Engineer: What surface of the target, a DUF669 domain-containing protein, does this 69-residue minibinder cover?
Target: MFSYISEGEPSEYGFLPAGVYEGKIVKMEEGISQGAKTRGCPQLAVHIRAFGPEGAATVRYYLTNSKDLAWKIDLFVKNVTGNVYQPGQQVIINPAEYLGKPCYVRLSVRQGDKPRADGTYPEFSNCEDVLGPDEARAIMAAQDRTAAGRGGAPLPPRPADLPANNHMSATAGPPAEEDEIPF
Starting binder: SPLSELERAQLRYRLATANLKRVSRERAELKRRGGASPEELQEMERRSDAAFVQYARARRRYVQAKARQ

Co-folded model of the target and the binder:
Amino acid sequence: MFSYISEGEPSEYGFLPAGVYEGKIVKMEEGISQGAKTRGCPQLAVHIRAFGPEGAATVRYYLTNSKDLAWKIDLFVKNVTGNVYQPGQQVIINPAEYLGKPCYVRLSVRQGDKPRADGTYPEFSNCEDVLGPDEARAIMAAQDRTAAGRGGAPLPPRPADLPANNHMSATAGPPAEEDEIPF
Amino acid sequence: SPLSELERAQLRYRLATANLKRVSRERAELKRRGGASPEELQEMERRSDAAFVQYARARRRYVQAKARQ
């Protein structure tokens, strides 16, 4: 009659399946890019804790200060704070001002290179993008409607193919109170 | 009379939202005060994570219930 379940410890960072999630910025670290095309450029490592019905995960998102990638920093700032800057404007990012800020992340699943002792491969959540609130809420609403007790569905395509101001097909979102982030 | 599925889901979503706000304020106050032990900080982070996950669950249930009406 005696039974029990022996389980390993969950990942320190946690895990979320592919999808779009709400999150908060928990750390921003200044550093130097080691990437082949951007080696030596200043870089921000943005640590984001993402939350979903499946649990929580901490992921990293990198912003490299190079001429070719500065638009990505501008997009990140717009998507997190709503601020938009003019071309040529000098912008100063104070990492302390971002701590605790809400954001929205698109996650994928990456498989580890080395199997565990039992032959299975570890899986990790990987941050592909930080989305704007309107785009993210439209995707999450669709995800929530189709998640009828079944996990593991592929991430829906981004509406990134939409030209700016093309149409509002993803704007049938939840009531306004569902758009609020309570933290 | 009993609440409908949608009314129950909406109530749970509102309660989870209020709880997340309360826990977030408690977390911020603990960090502002300073002097918290590593164990206290870890427990507050666990409570904050749990509140956020429950908020996300309540939101999904509400969205699903609303879609079925």
């Amino acid at each position: 009659m005696f039974s029990y379940i022996s389980e390993g410890e969950p990942s320190e960072y946690g895990f979320l399946p592919a999808g779009v999630y709400e999150g908060k910025i928990v750390k921003m670290e200044e550093g130097i890019s080691q990437g082949a095309k951007t080696r030596g450029c200043p870089q921000l490592a943005v640590h984001i804790r993402a939350f979903g019905p499946e649990g929580a995960a901490t992921v990293r998102y990198y912003l490299t200060n190079s001429k070719d990638l500065a638009w990505k920093i501008d997009l990140f700032v717009k998507n997190v704070t709503g601020n938009v800057y003019q071309p040529g404007q000098q912008v100063i990012i104070n990492p302390a001002e971002y701590l605790g800020k809400p954001c929205y992340v698109r996650l994928s699943v990456r498989q580890g290179d080395k199997p565990r002792a039992d032959g299975t491969y570890p899986e990790f959540s990987n941050c592909e993008d930080v989305l704007g609130p309107d785009e993210a809420r439209a995707i999450m609403a669709a995800q929530d409607r189709t998640a009828a007790g079944r996990g593991g569905a592929p991430l829906p395509p981004r509406p990134a193919d939409l030209p700016a101001n093309n149409h509002m097909s993803a704007t049938a979102g939840p009531p306004a109170e569902e758009d609020e982030i309570p933290f | 009379s009993p609440l409908s599925e949608l009314e129950r889901a909406q109530l749970r979503y509102r309660l989870a939202t209020a709880n997340l706000k309360r826990v977030s304020r408690e977390r911020a106050e603990l960090k502002r005060r300073g002097g918290a032990s590593p164990e206290e900080l870890q427990e507050m982070e666990r409570r904050s994570d749990a509140a956020f996950v429950q908020y996300a669950r309540a939101r999904r249930r509400y969205v699903q219930a609303k879609a079925r009406q």

Analyst: The binder's second helix lies across the target's strand residues E22, K24, R49 and F51, the loop from G52 to G55, and a helix bearing D144. Its first helix meets the target's acidic, proline-rich tail at P182. All structures and outcomes here are computed predictions, not assay measurements.

Engineer: What does R14Y is to say R14->Y + Y55->K + V63->H do to the starting binder?

Analyst: Computed binding goes up sharply, making this the current lead. In the second helix, K55 trades contact with the target's P182 for salt bridges to E22 and E177. H63 adds a hydrogen bond to the target's D144, which valine's side chain cannot make. Y14, in the first helix, only grazes the tail. Complementing these acids plausibly helps, but no mutation is isolated.

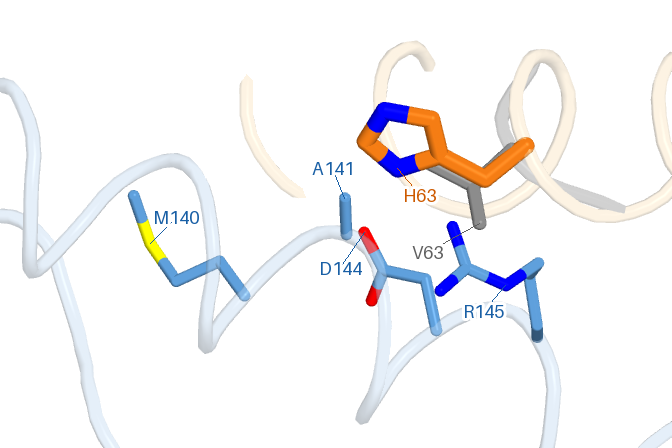
V63->H near target M140, A141, D144 and R145, with the old side chain gray, the new orange and target residues blue. Only one of the repeated predictions is pictured each time, with dashes for its possible hydrogen bonds; the description keeps to bonds found in a majority of the models.

Engineer: From the current lead, what about R27->F + R61->D?

Analyst: Predicted binding is essentially unchanged, so the lead stays. F27, in the first helix, removes a positive charge near the target's K24, but neither it nor D61 finds a steady partner. The binder's R60 loses its salt bridges to target E54 and D144, perhaps offsetting any relief.

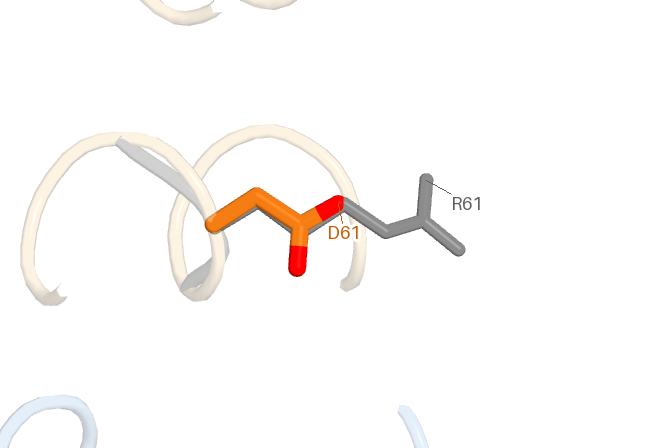
R61->D, with no target residue close enough to draw.

Engineer: And D49->M + R57->N, both in the second helix?

Analyst: Predicted affinity is far lower, with no reliable placement of the binder. In the lead, D49 pairs with the target's K24 and R49, while R57 hydrogen-bonds to the backbone of target P53. Methionine has no charge and asparagine less reach, so either could be responsible.

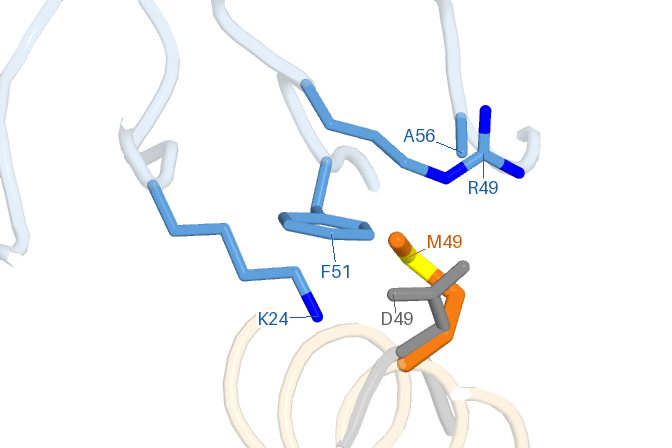
D49->M, overlaid on the lead's pose, near target K24, R49, F51 and A56.

Engineer: How does N19->E + K55->Y + H63->Y fare?

Analyst: It is expected to be a much weaker binder, and its position is uncertain. N19 has no steady contact to lose. Restoring tyrosine at 55 removes the charge that pairs with target E22 and E177, a plausible cost, though H63's hydrogen bond to target D144 is also at stake.

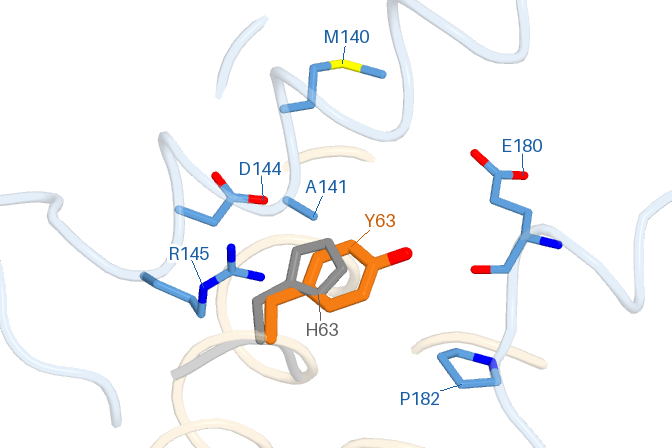
H63->Y, overlaid on the lead's pose, near target M140, A141, D144 and R145.

Engineer: What happens with L20->R + F52->H + Q64->W?

Analyst: Computed binding holds about level. R20, in the first helix, reaches the target's F183. In the second, H52 keeps target F51 but leaves E22 and K24, and W64 exchanges a hydrogen bond to target D144's backbone for contact with P154, P156 and P157. Rings suit prolines, so gains may balance losses.

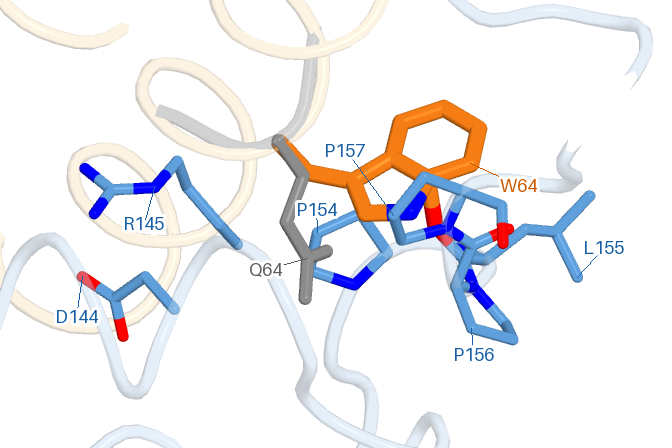
Q64->W near target D144, R145 and P154 through P157.

Engineer: Take A18->S + A56->F + H63->Y.

Analyst: Predicted binding is greatly reduced. S18 stays off the interface, and Y63 touches target D144 without the hydrogen bond. The binder's A56 sits against target G52 and P53; phenylalanine there spreads onto E22 and F51, while the binder's F52 loses target E22 and K24. That suggests crowding.

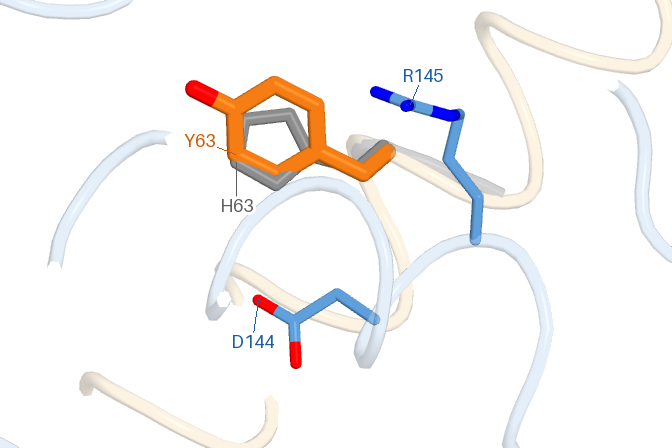
H63->Y beside target D144 and R145.

Engineer: What comes of Y13->W + E26->D + D49->E?

Analyst: Predicted affinity is lower. The longer E49 keeps the salt bridge to target R49 but loses K24. In the first helix, W13 gives up a hydrogen bond to target E180 and rests against P174 and P175, while D26 has no steady partner. Either changed interface position could contribute.

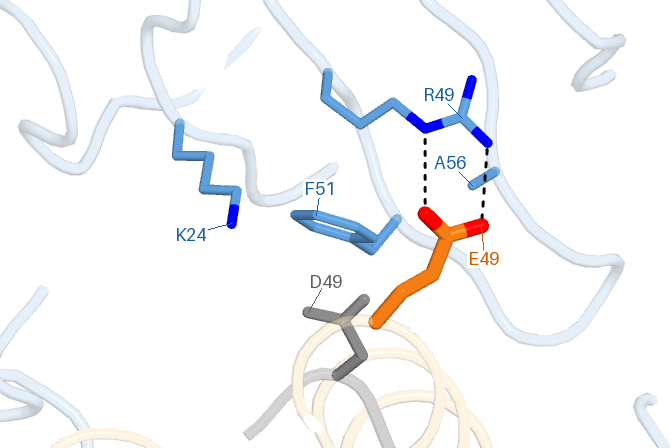
D49->E near target K24, R49, F51 and A56.

Engineer: And Q10->L + K21->F + E26->N, all in the first helix?

Analyst: There is no clear change in computed binding. L10 finds the target's M168, F21 moves from target E177 to I181 and P182, and N26 stays clear. These hydrophobic pairings look reasonable, but the binder's R59 loses its salt bridge to target E180, and nothing is carried forward.

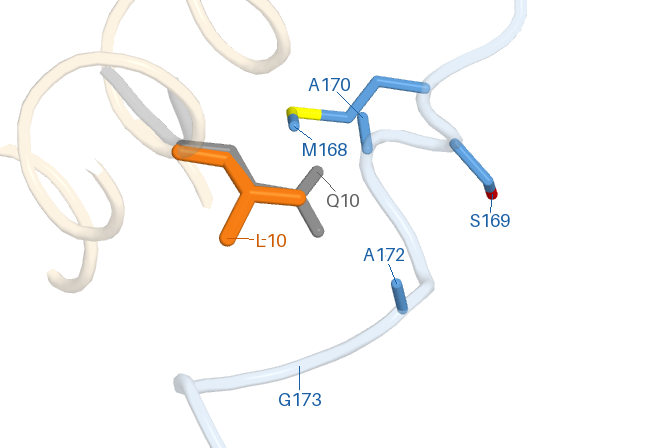
Q10->L near target M168, S169, A170, A172 and G173.

Engineer: What about R22->V + K55->D + K66->Y?

Analyst: Computed binding goes down steeply. D55 loses the salt bridges to target E22 and E177, and would probably repel those acids. The binder docks differently, with V22 brushing target N165 and Y66 hydrogen-bonding to the backbone of E135. Charge reversal is the likeliest explanation.

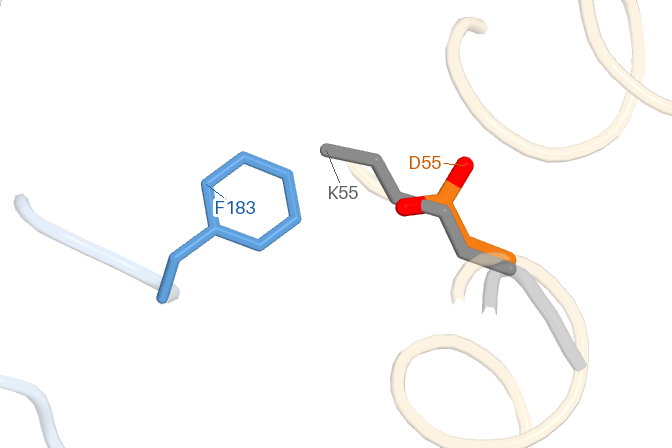
K55->D near target F183.

Engineer: How does D49->E + Y62->F compare with the lead?

Analyst: A weaker binder is expected. E49 again keeps target R49 and loses K24, while F62, in the second helix, loses tyrosine's contact with target P182. The repeat suggests that aspartate's shorter reach fits this basic pair better, although the mutation never appears alone.

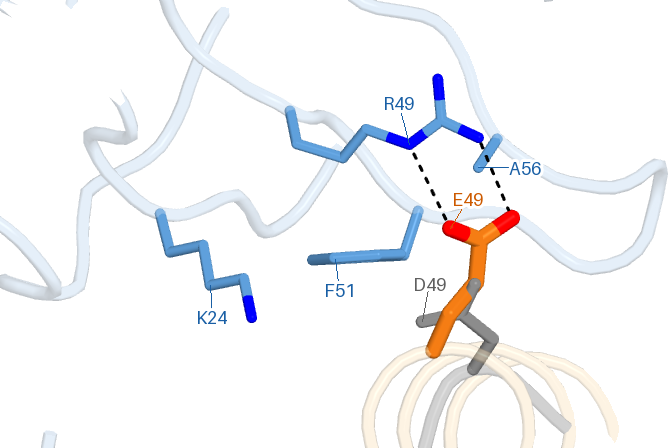
D49->E with target K24, R49, F51 and A56 around it.

Engineer: And F52->Y + Y62->D?

Analyst: Predicted affinity stays about the same. Y52 preserves phenylalanine's contacts with target E22, K24 and F51, so the hydroxyl seems tolerated. D62 loses target P182 without evident cost, which points toward E49 as the previous candidate's problem.

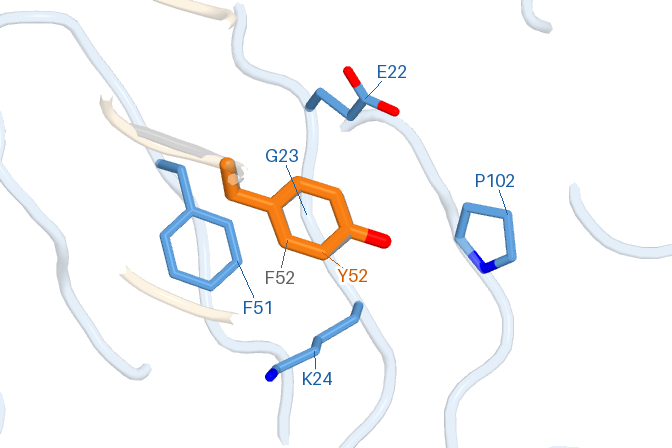
F52->Y near target E22, G23, K24, F51 and P102.

Engineer: What does Q10->E + K21->R + F52->K give?

Analyst: Predicted binding is heavily reduced. E10 and R21 make only glancing contacts. K52 retains target F51 but loses E22 and K24, and the binder's K55 loses its bridge to target E22. Histidine loses those same contacts at 52 without an overall drop, so lysine's charge near target K24 or its lack of a ring may matter.

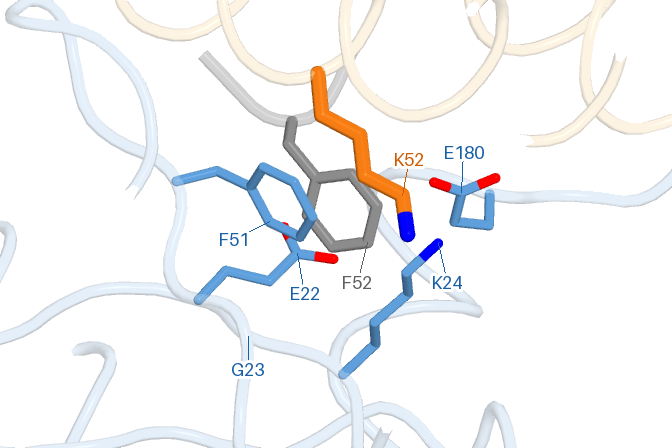
F52->K near target E22, G23, K24, F51 and E180.

Engineer: What about Y13->F + S48->V?

Analyst: Predicted binding is improved, and this candidate becomes the current lead. F13 leaves target E180 and I181 to lie against P175 and E177. V48, in the second helix, gives up serine's hydrogen bond to target K24. Meanwhile the binder's Q10 gains hydrogen bonds to the backbone of target A172 and G173, and its L20 meets target I181. A better-seated tail may explain it, but the mutations share the credit.

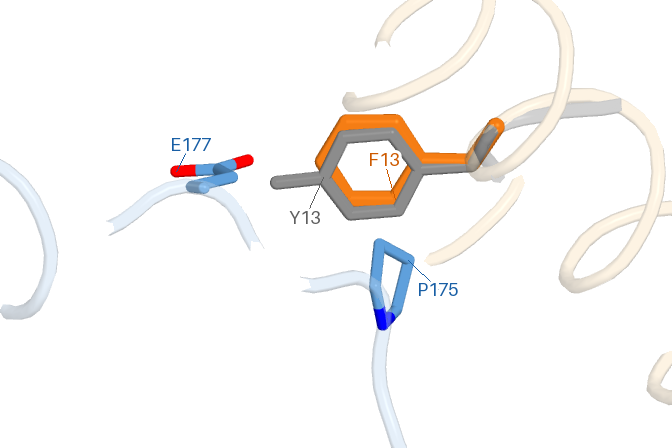
Y13->F beside target P175 and E177.

Engineer: From that lead, how does F13->Y + R59->E do?

Analyst: Predicted affinity falls a long way. In the second helix, R59 bridges to target E22 and E177 and lies against M140; glutamate forfeits the bridges and merely skims M140 and D144. Y13 moves to target P174. Since the previous lead carries tyrosine there, the reversed charge probably accounts for more of the loss.

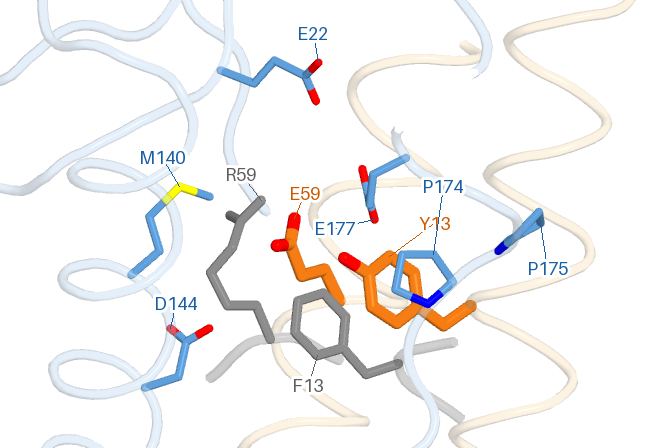
R59->E + F13->Y with target E22, M140, D144, P174, P175 and E177.

Engineer: And F52->Y + H63->Y?

Analyst: Computed binding is effectively unchanged, and the lead stands. Y52 keeps target E22, K24 and F51 and adds I181. Y63 keeps target A141 and D144 and adds R145. Tyrosine is tolerated at 63 here, so the earlier drops involving it more likely reflect accompanying mutations such as K55->Y and A56->F.

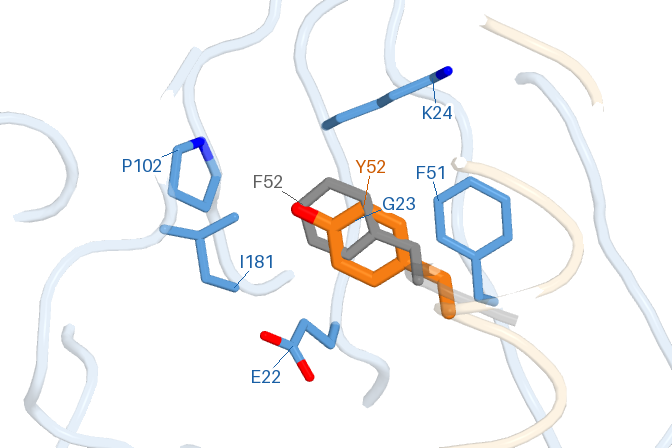
F52->Y near target E22, K24, F51 and I181.

Engineer: What happens with E7->N + V48->S + A56->L?

Analyst: This is expected to be a far weaker binder. It docks differently, with N7, in the first helix, hydrogen-bonding to target D161. S48 hardly reaches target K24, just like valine. L56 extends from target G52 and P53 onto F51. As with phenylalanine, I infer that bulk at 56 prevents a close approach to the loop.

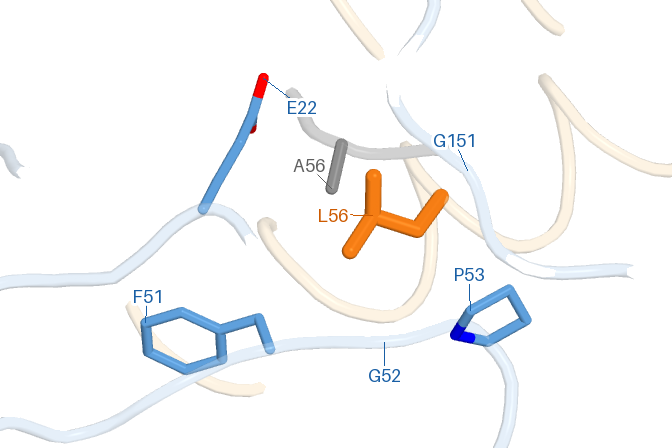
A56->L near target E22, F51, G52, P53 and G151.

Engineer: And K21->R + E45->K + F52->Y?

Analyst: Computed binding goes down. R21 keeps the salt bridge to target D179 but loses lysine's hydrogen bond to the backbone of A176. K45, in the second helix, loses glutamate's bridge to target K24. Y52 keeps the same partners and appears in neutral candidates, so the other mutations are likelier causes.

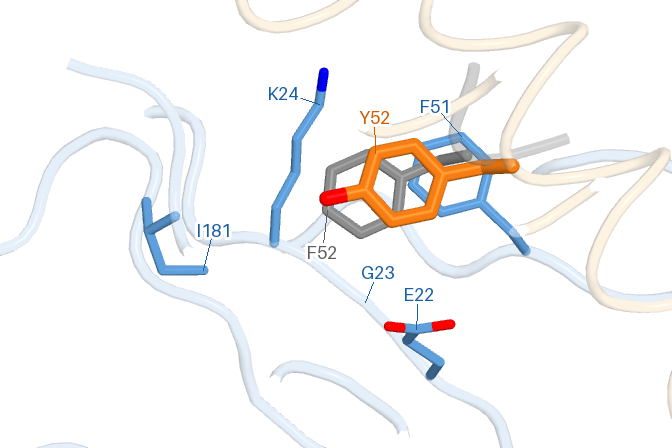
F52->Y among target E22, G23, K24, F51 and I181.

Engineer: Which design comes out best overall?

Analyst: The current lead, carrying Y13->F + R14->Y + S48->V + Y55->K + V63->H. Its predicted affinity is far higher than the starting binder's, and its modelled interface is confident.
Final binder: SPLSELERAQLRFYLATANLKRVSRERAELKRRGGASPEELQEMERRVDAAFVQKARARRRYHQAKARQ

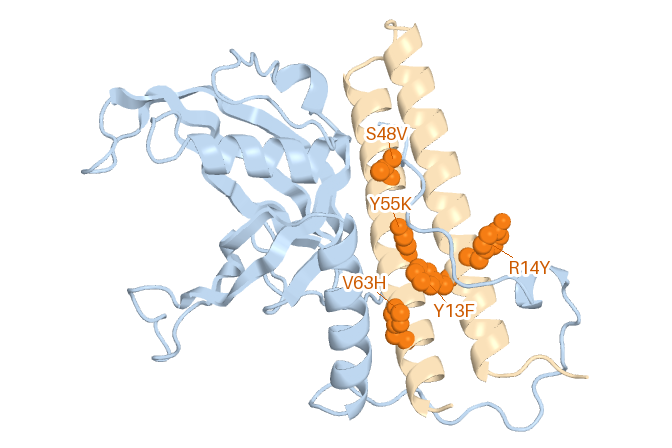
The final complex, with the target pale blue, the binder pale orange and side chains that differ from the start as orange spheres.

Engineer: So what does this target want from a binder?

Analyst: The predictions favor a second helix whose charges complement the surface: K55 and R59 facing the target's E22 and E177, and E45 and the short D49 facing its K24 and R49 patch. They favor a ring at binder position 52 against target F51, a small alanine at 56 against G52 and P53, and histidine or tyrosine at 63 beside D144. The binder's R57 and R60 also engage that target loop in the best design. On the first helix, Q10, F13, L20 and K21 hold the target's tail through backbone hydrogen bonds, nonpolar contact and a salt bridge.

The predictions disfavor acids at binder positions 55 and 59, lysine at 45 or 52, bulk at 56, and a longer or uncharged residue at 49. Every candidate combines mutations, so each preference remains an inference.